Designing a nanobody against a chromo domain-containing protein

This site mixes exposed hydrophobic side chains with charged and polar ones, largely along helices. A binder has to cover the greasy surface without leaving buried polar groups unpaired.

Target sequence: MAGAAVENGGEDKRAAEGGMNADESPYSEGDRVMIPLHSLIYEAKIEKSAFDSKNGWKYFVHYMGWNKKYDEWMPYASLKKFDDSVKLTKPRQQGAQQKKRKREVSDEDFENMCKISLPTLMKNKLVEEWDAITRDGKLIDLPKTKEATVGQILAQFEELVESREPWPEICSGLKGYFNKTLKTMLLYPQEREQADKLLKGKTLPSDVYGAEHLVRLFLKLPAILPYTNLNEESLVALVARLQSIVTFIKEQAATLYDEL

Starting nanobody: QVQLVESGGGLVQAGGSLRLSCAASGYTSSIDYTGWYRQAPGKERELVAGIGSDDGSTYYADSVKGRFTISRDNAKNTVYLQMNSLKPEDTAVYYCAAFEFSAWFYVYWGQGTQVTVSS

A model of the two together, with the target as the first chain:
């Protein structure tokens, strides 16, 4: 069994590969970097750096063209060297103006129209999870029971609405987005090793993970939804439908959430 | 940036009351949830109460339910924790924490205020 880190002679190979060398940061303050999120790539600037003896270098990044409230700490592995040839994602405001759409509301108000409202029960669960995972190193027990997986949650919801249009497409799309984004957007760094072990081969995140992680996707969607090809009317309708799924999860919370 | 300043702590006899305040300044419109944590020496911090920014709905830990009340004054950007029927077990440093979910759960912390409940 290879449970312990393997040290080789000479320079530490881990430091050369992943920014684990405390004496040499791979990126400097002011550097331009690219950050892949979803299937999109964002330009960012390094504002601060810090070394964590457990996890190596991390960087506080500012997403170029975005509000500073989105600035965040990112591990070295989440960054890519800036490459001028790569198509970069721009804020929705610039894209909407470029398409010359007649939008009566500001970009901030449009983003608020895409906000998915979470009940305080779920907000509290998110805070408790953050605390337990990031401070205490605890993990949610996985795989979830069969009835509590994301796939099963969405199947149960679809059955409740008797597969009426447009629900099959919405549930299928949400499940697909969850599977595509789980490892890149929905995990704390502390959860990544667990995911690597569980998601080998053909195993889909939606067959392993449950409500705790699906709710994290709902937090991320308002930042993503304005940059789809959907018009304002379709986005409002989609948000309302996603809100119904949130309500279903709330009503089933006792069976869907695990205690930490 | 958001800055939080707690006040209202002190020494009180068991059965007494204290009211803690958490005054926020800066970009407070980005806060999704404000919570009160407490931490005694040698123990992990505990979330004792929380309040959501959108609808003002509240959460309480079982250990304080019925005794503590969290509330918000939006005009003052201040969150309060009314602590009644205090017990020696409530002795701790109390911290206000403000959460910005969209910024990867970015958390702003106050400096803390000591609450000591004597027998």
């Amino acid at each position: 069994m290879a449970g312990a880190a393997v040290e080789n002679g000479g320079e530490d190979k881990r430091a050369a590969e992943g920014g684990m060398n405390a004496d040499e940061s791979p990126y400097s303050e002011g550097d331009r970097v690219m950050i892949p999120l979803h299937s999109l790539i964002y330009e960012a600037k390094i504002e601060k750096s810090a070394f964590d003896s457990k996890n190596g270098w991390k960087y506080f990044v500012h997403y170029m063209g975005w509000n500073k409230k989105y600035d965040e700490w990112m591990p070295y592995a989440s960054l890519k060297k800036f490459d001028d040839s790569v198509k970069l994602t721009k804020p929705r405001q610039q894209g909407a103006q470029q398409k010359k759409r007649k939008r009566e509301v500001s970009d901030e108000d449009f983003e608020n129209m895409c906000k998915i409202s979470l009940p305080t029960l779920m907000k509290n669960k998110l805070v408790e999870e953050w605390d337990a995972i990031t401070r205490d190193g605890k993990l949610i027990d996985l795989p979830k029971t069969k009835e509590a997986t994301v796939g099963q949650i969405l199947a149960q919801f679809e059955e409740l609405v008797e597969s009426r249009e447009p629900w099959p497409e919405i549930c299928s799309g949400l499940k697909g987005y969850f599977n595509k984004t789980l490892k890149t957007m929905l995990l704390y760094p502390q959860e990544r090793e667990q995911a690597d072990k569980l998601l080998k081969g053909k195993t889909l995140p939606s067959d392993v993970y449950g409500a705790e992680h699906l709710v994290r996707l709902f937090l991320k969607l308002p930042a993503i939804l304005p940059y789809t090809n959907l018009n304002e009317e379709s986005l409002v309708a989609l948000v309302a439908r996603l809100q119904s799924i949130v309500t279903f999860i709330k009503e089933q919370a006792a069976t869907l959430y695990d205690e930490l | 940036q958001v800055q939080l300043v707690e006040s209202g702590g002190g020494l009180v006899q068991a059965g007494g009351s204290l009211r803690l305040s958490c005054a926020a300044s800066g970009y407070t419109s980005s806060i999704d949830y404000t919570g009160w944590y407490r931490q005694a020496p040698g123990k992990e911090r505990e979330l004792v109460a929380g309040i959501g920014s959108d609808d003002g709905s509240t959460y309480y830990a079982d250990s304080v339910k019925g005794r503590f009340t969290i509330s918000r004054d939006n005009a003052k950007n201040t969150v309060y924790l009314q602590m009644n029927s205090l017990k020696p077990e409530d002795t701790a440093v109390y911290y206000c924490a403000a959460f910005e979910f969209s910024a990867w759960f970015y958390v702003y912390w106050g400096q803390g205020t000591q609450v000591t409940v004597s027998s």

All structures and outcomes here are model predictions, untested by experiment. Numbering is sequential along each chain and follows no antibody scheme. Every change is in the nanobody, and each mutant is compared with the reference, the best design so far.

What happens with Gly52Leu, where the CDR2 glycine only grazes target Thr120 and Lys123?

Prediction: Binding is expected to be far weaker, and no reliable pose emerges. There is probably no room for a branched side chain so close to the helix.

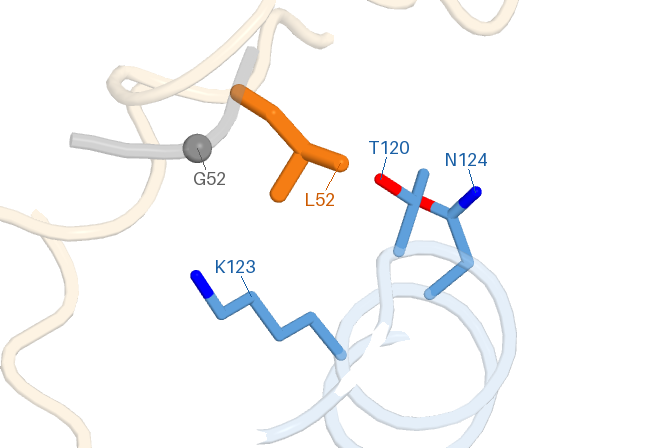
Gly52Leu near target Thr120, Lys123 and Asn124, with the old side chain gray, the new one orange and target residues blue. Dashes in these pictures mark polar contacts in a single prediction; the description keeps to bonds found in a majority of the models.

Asp54 in CDR2 forms a salt bridge with target Lys123. How does Asp54Lys fare?

Prediction: Predicted affinity decreases. Lys54 finds no steady partner, the pose shifts, and binder Arg45 loses its backbone hydrogen bond to target Arg135. Trading attraction for repulsion is the likely cause.

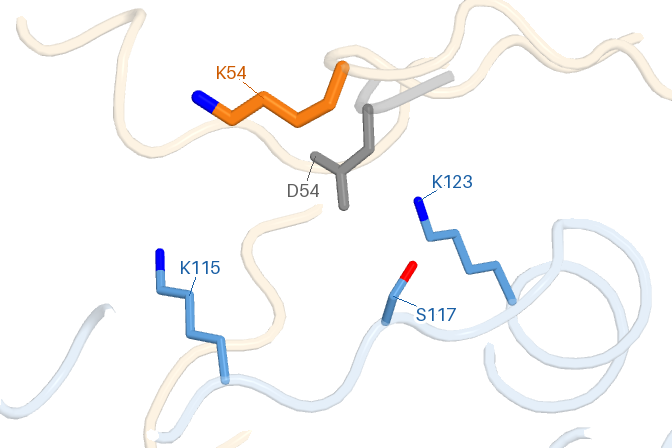
Asp54Lys with target Lys115, Ser117 and Lys123.

Phe101 in CDR3 rests against target Lys123, Leu126, Val127 and Leu219. What does Phe101Tyr do?

Prediction: The mutant scores far below the reference. Tyr101 keeps only Leu219, and the shifted pose separates binder Phe99 from target Trp130, though framework contacts form elsewhere. A hydroxyl probably fits poorly in this largely nonpolar spot.

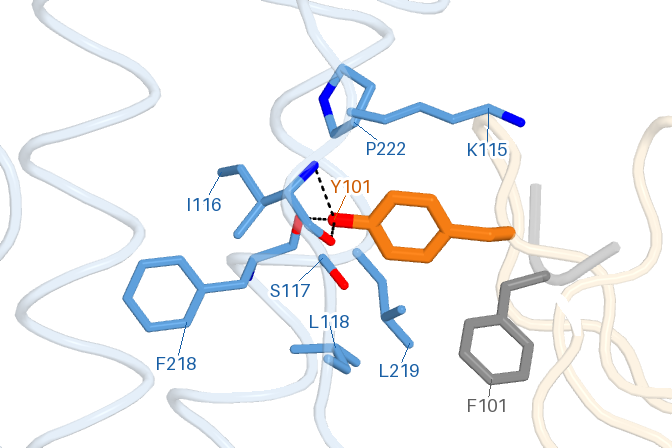
Phe101Tyr with target Leu118, Phe218, Leu219 and Pro222.

Tyr59 lies against target Asn124, while Ala103 in CDR3 has no steady contact. What follows from Tyr59Trp/Ala103Tyr?

Prediction: Predicted binding is stronger, and this mutant becomes the reference. Trp59 both packs against and hydrogen-bonds to Asn124. Tyr103 reaches target Leu37, His38, Met185, Lys220 and Ala223, with a backbone hydrogen bond to Lys220. Either change could be responsible.

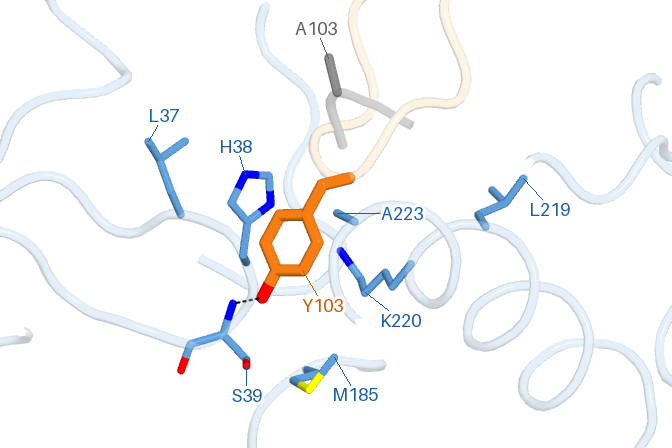
Ala103Tyr near target Leu37, Met185, Lys220 and Ala223, with the old binder overlaid on the new pose.

In CDR3, Phe105 touches target Leu126 and Trp130, and Tyr106 has no steady partner. How does Phe105Leu/Tyr106Gln compare?

Prediction: It scores level with the reference, which stays. In a shifted pose, Leu105 still meets Trp130 and Gln106 remains unengaged. A smaller hydrophobic group seems adequate at 105.

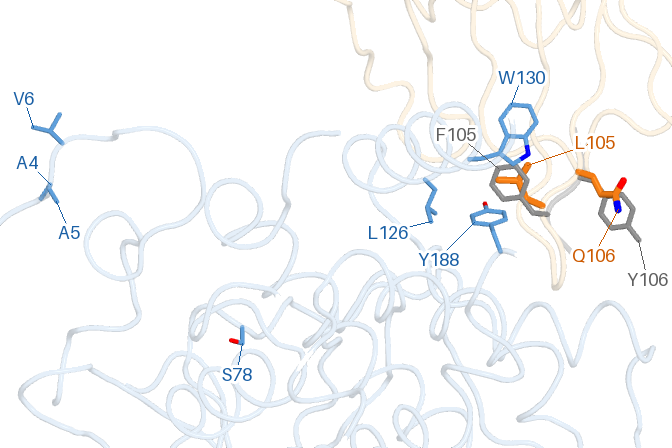
Phe105Leu/Tyr106Gln with target Leu126, Trp130 and Tyr188.

What about Phe105Asn/Tyr108Gly, which replaces the same phenylalanine and a CDR3 tyrosine without steady target contact?

Prediction: Predicted affinity decreases sharply, and the nanobody adopts a different pose. Asn105 hydrogen-bonds to target Trp130, while Gly108 has no partner. Lost hydrophobic cover, a looser loop, or both could be at fault.

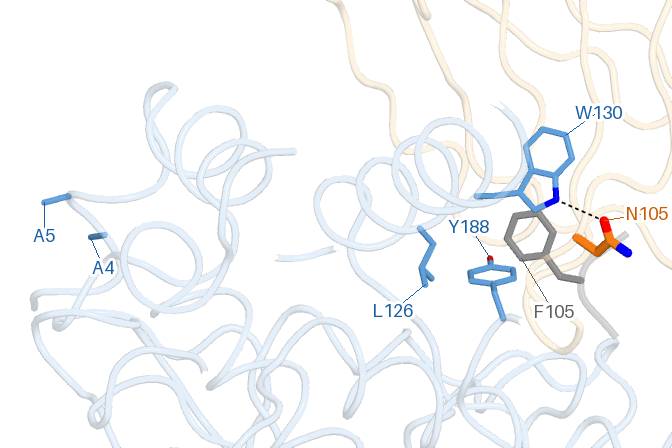
Phe105Asn with target Leu126, Trp130 and Tyr188.

Tyr103 spans the target patch around Leu37, Met185 and Lys220. What is the effect of Tyr103Gln?

Prediction: Predicted binding is about the same, so the reference stands. The pose shifts, and Gln103 keeps only the backbone hydrogen bond to Lys220. The ring appears dispensable, hinting that Trp59 contributed to the earlier gain.

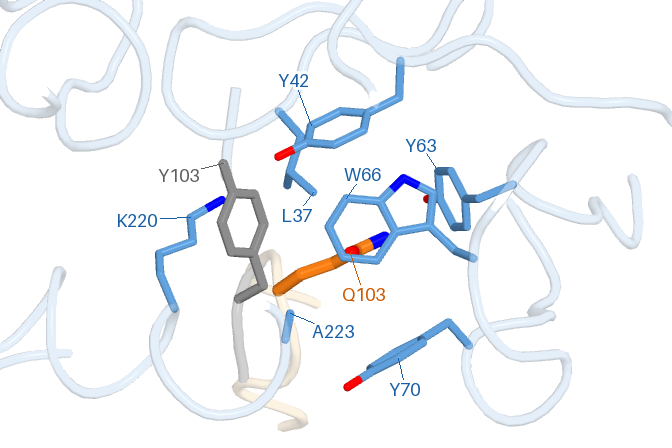
Tyr103Gln with target Leu37, Trp66, Tyr70, Lys220 and Ala223.

Asp32 in CDR1 pairs with target Lys115 and makes a backbone hydrogen bond to Lys123. How does Asp32Tyr perform?

Prediction: It underperforms in silico. Tyr32 hydrogen-bonds to the target Leu118 backbone and leans on Lys123, but the pose shifts and binder Phe101 loses target Lys123 and Val127. The new contacts, including a salt bridge from binder Asp55 to Lys123, apparently cannot repay these losses and the broken Lys115 pairing.

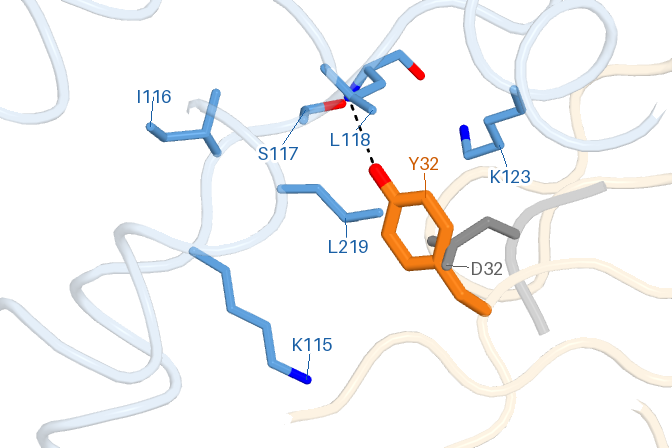
Asp32Tyr with target Lys115, Leu118 and Lys123.

Trp104 in CDR3 sits against target Leu37. Where does Trp104Phe leave the design?

Prediction: The mutant scores above the reference and replaces it. Phe104 makes no steady target contact in this model, so the contacts do not explain the gain.

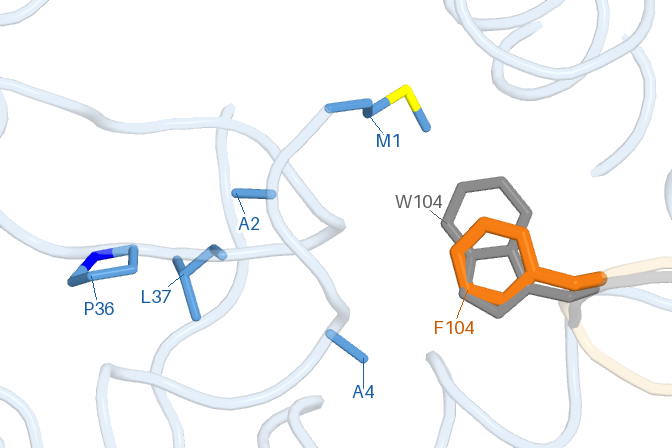
Trp104Phe with target Pro36 and Leu37.

Ser57 in CDR2 touches target Thr120. What comes of Ser57Gly?

Prediction: Predicted affinity increases, and the change is carried forward. Gly57 makes a backbone hydrogen bond to Thr120, and binder Asp55 now lies against target Pro119. Removing the side chain may let the loop settle closer.

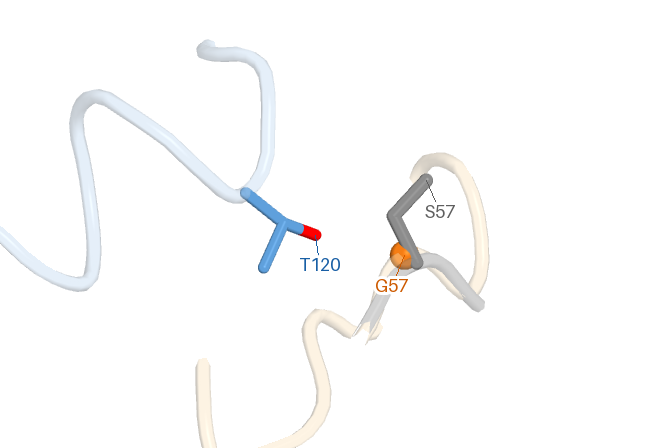
Ser57Gly beside target Thr120, with the old binder overlaid on the new pose.

Asp54 still pairs with target Lys123, and Ser102 in CDR3 contacts target Tyr70. What does Asp54Asn/Ser102Pro bring?

Prediction: Predicted binding is weaker. Asn54 hydrogen-bonds to target Ser117, Lys123 and the Leu118 backbone, while Pro102 only brushes the surface. The pose shifts, and binder Asp32 also loses its salt bridge. Lost charge pairing would fit the Asp54Lys result, but the proline may contribute.

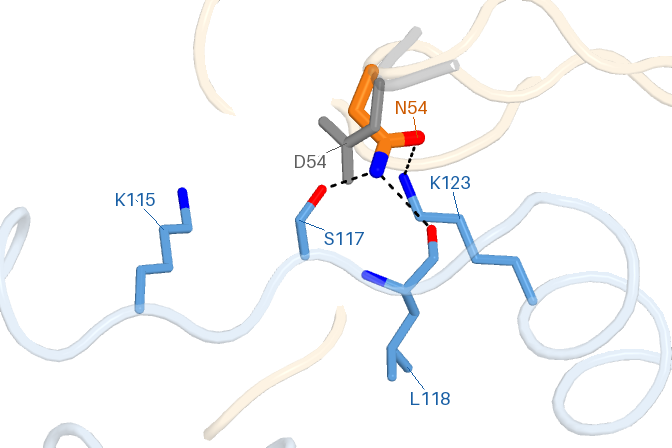
Asp54Asn with target Lys115, Ser117, Leu118 and Lys123.

Asp55 touches target Pro119 and hydrogen-bonds to Thr120, while Phe104 now contacts target Leu37, Tyr63 and Tyr70. How does Asp55Asn/Phe104Leu fare?

Prediction: It scores below the reference. In a shifted pose, Asn55 merely skims Thr120 and Leu104 has no steady partner. Lost hydrogen bonding or lost aromatic packing could account for this.

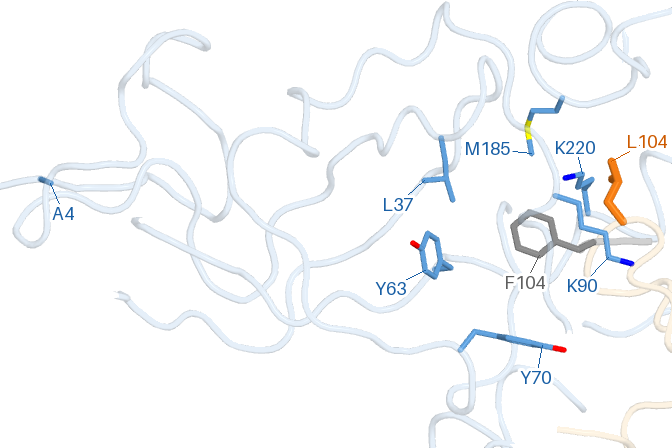
Phe104Leu with target Leu37, Tyr63 and Tyr70.

Gly56 grazes target Thr120, and Phe101 occupies its spot by target Leu126, Val127 and Leu219. What happens with Gly56Ser/Phe101Leu?

Prediction: Predicted affinity is essentially unchanged, and neither change is kept. Ser56 has no steady contact, Leu101 retains target Lys123 and Leu219, and binder Phe104 picks up target Tyr42 and Trp66. Position 101 seems to tolerate a smaller nonpolar group better than an added hydroxyl.

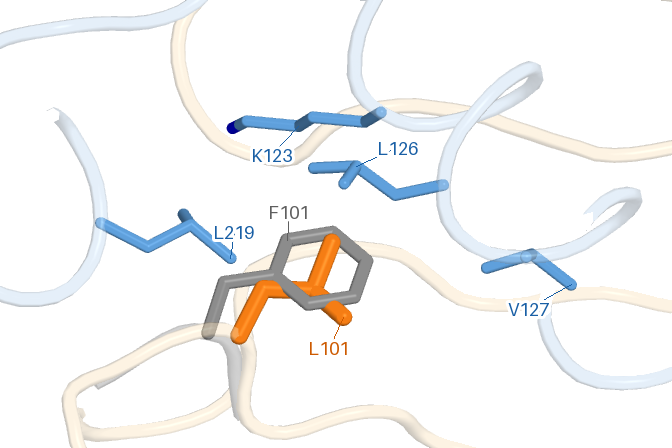
Phe101Leu with target Lys123, Leu126, Val127 and Leu219.

Glu100 in CDR3 lacks a steady partner, whereas Tyr103 now touches target Trp66, Tyr70, Met185, Lys220, Ala223 and Ile224. What does Glu100Asp/Tyr103Ala do?

Prediction: The mutant roughly ties with the reference, which remains. Asp100 stays unengaged and Ala103 only brushes Lys220. As the pose shifts, binder Phe104 moves onto target Tyr188 and Arg216, perhaps compensating. Again, the ring at 103 looks optional.

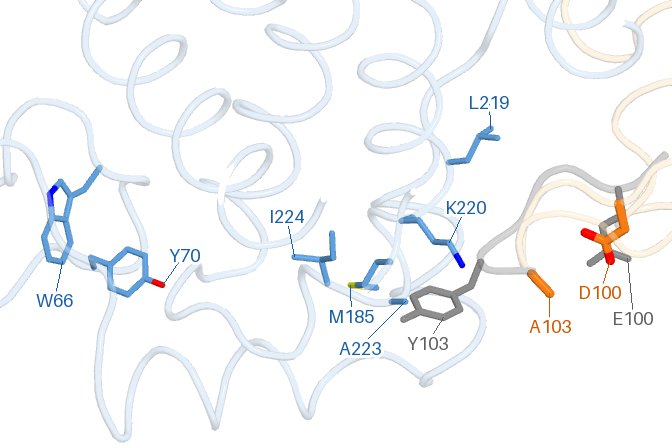
Glu100Asp/Tyr103Ala with target Trp66, Tyr70, Met185 and Lys220.

Tyr33 in CDR1 lies along target Thr120, Lys123, Asn124 and Val127, hydrogen-bonding to Asn124. How does Tyr33Leu compare?

Prediction: It underperforms in silico. Leu33 keeps only Lys123, and binder Trp59 also loses its hydrogen bond to Asn124. Leucine probably lacks the reach and polar tip that suit this stretch of helix.

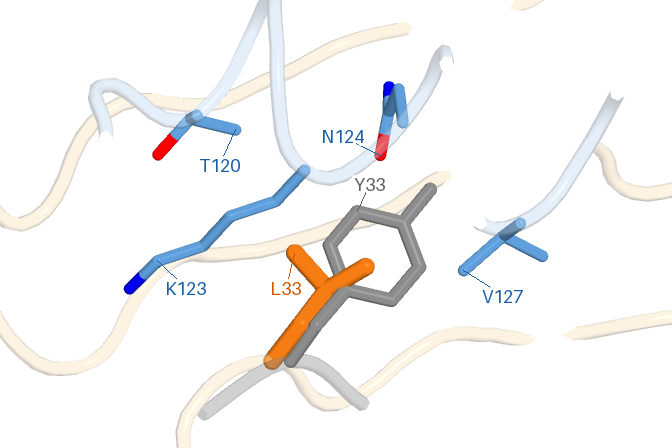
Tyr33Leu with target Thr120, Lys123, Asn124 and Val127.

The best design carries Ser57Gly/Tyr59Trp/Ala103Tyr/Trp104Phe. It scores far above the start, with a confidently predicted interface.

Final nanobody: QVQLVESGGGLVQAGGSLRLSCAASGYTSSIDYTGWYRQAPGKERELVAGIGSDDGGTWYADSVKGRFTISRDNAKNTVYLQMNSLKPEDTAVYYCAAFEFSYFFYVYWGQGTQVTVSS

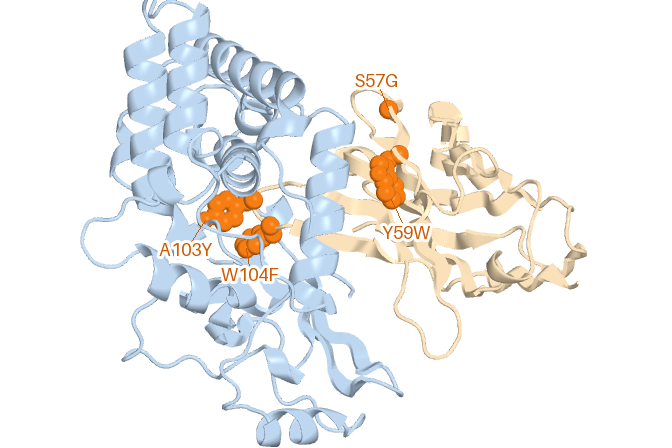
The final complex, with the target pale blue, the nanobody pale orange and side chains that differ from the start as orange spheres.

What does this target want from a binder? The predictions favor close coverage of its helix from Thr120 to Trp130. That means binder Tyr33, and probably Trp59, offering rings and hydrogen bonds to target Asn124, with glycines at 52 and 57 beside target Thr120. Aspartates at binder positions 32 and 54 suit target Lys115 and Lys123. Binder position 101 favors a nonpolar side chain against target Leu219, as 105 probably does against Trp130.

Phenylalanine is preferred to tryptophan at 104, while 103 accepts varied side chains despite its broad contacts. Binder Phe99, Val107 and Trp109 also cover target Trp130, and binder Arg45 pairs with target Asp131, but these positions remain untested. The predictions argue against bulk at 52, positive charge at 54, tyrosine at 32 or 101, and leucine at 33.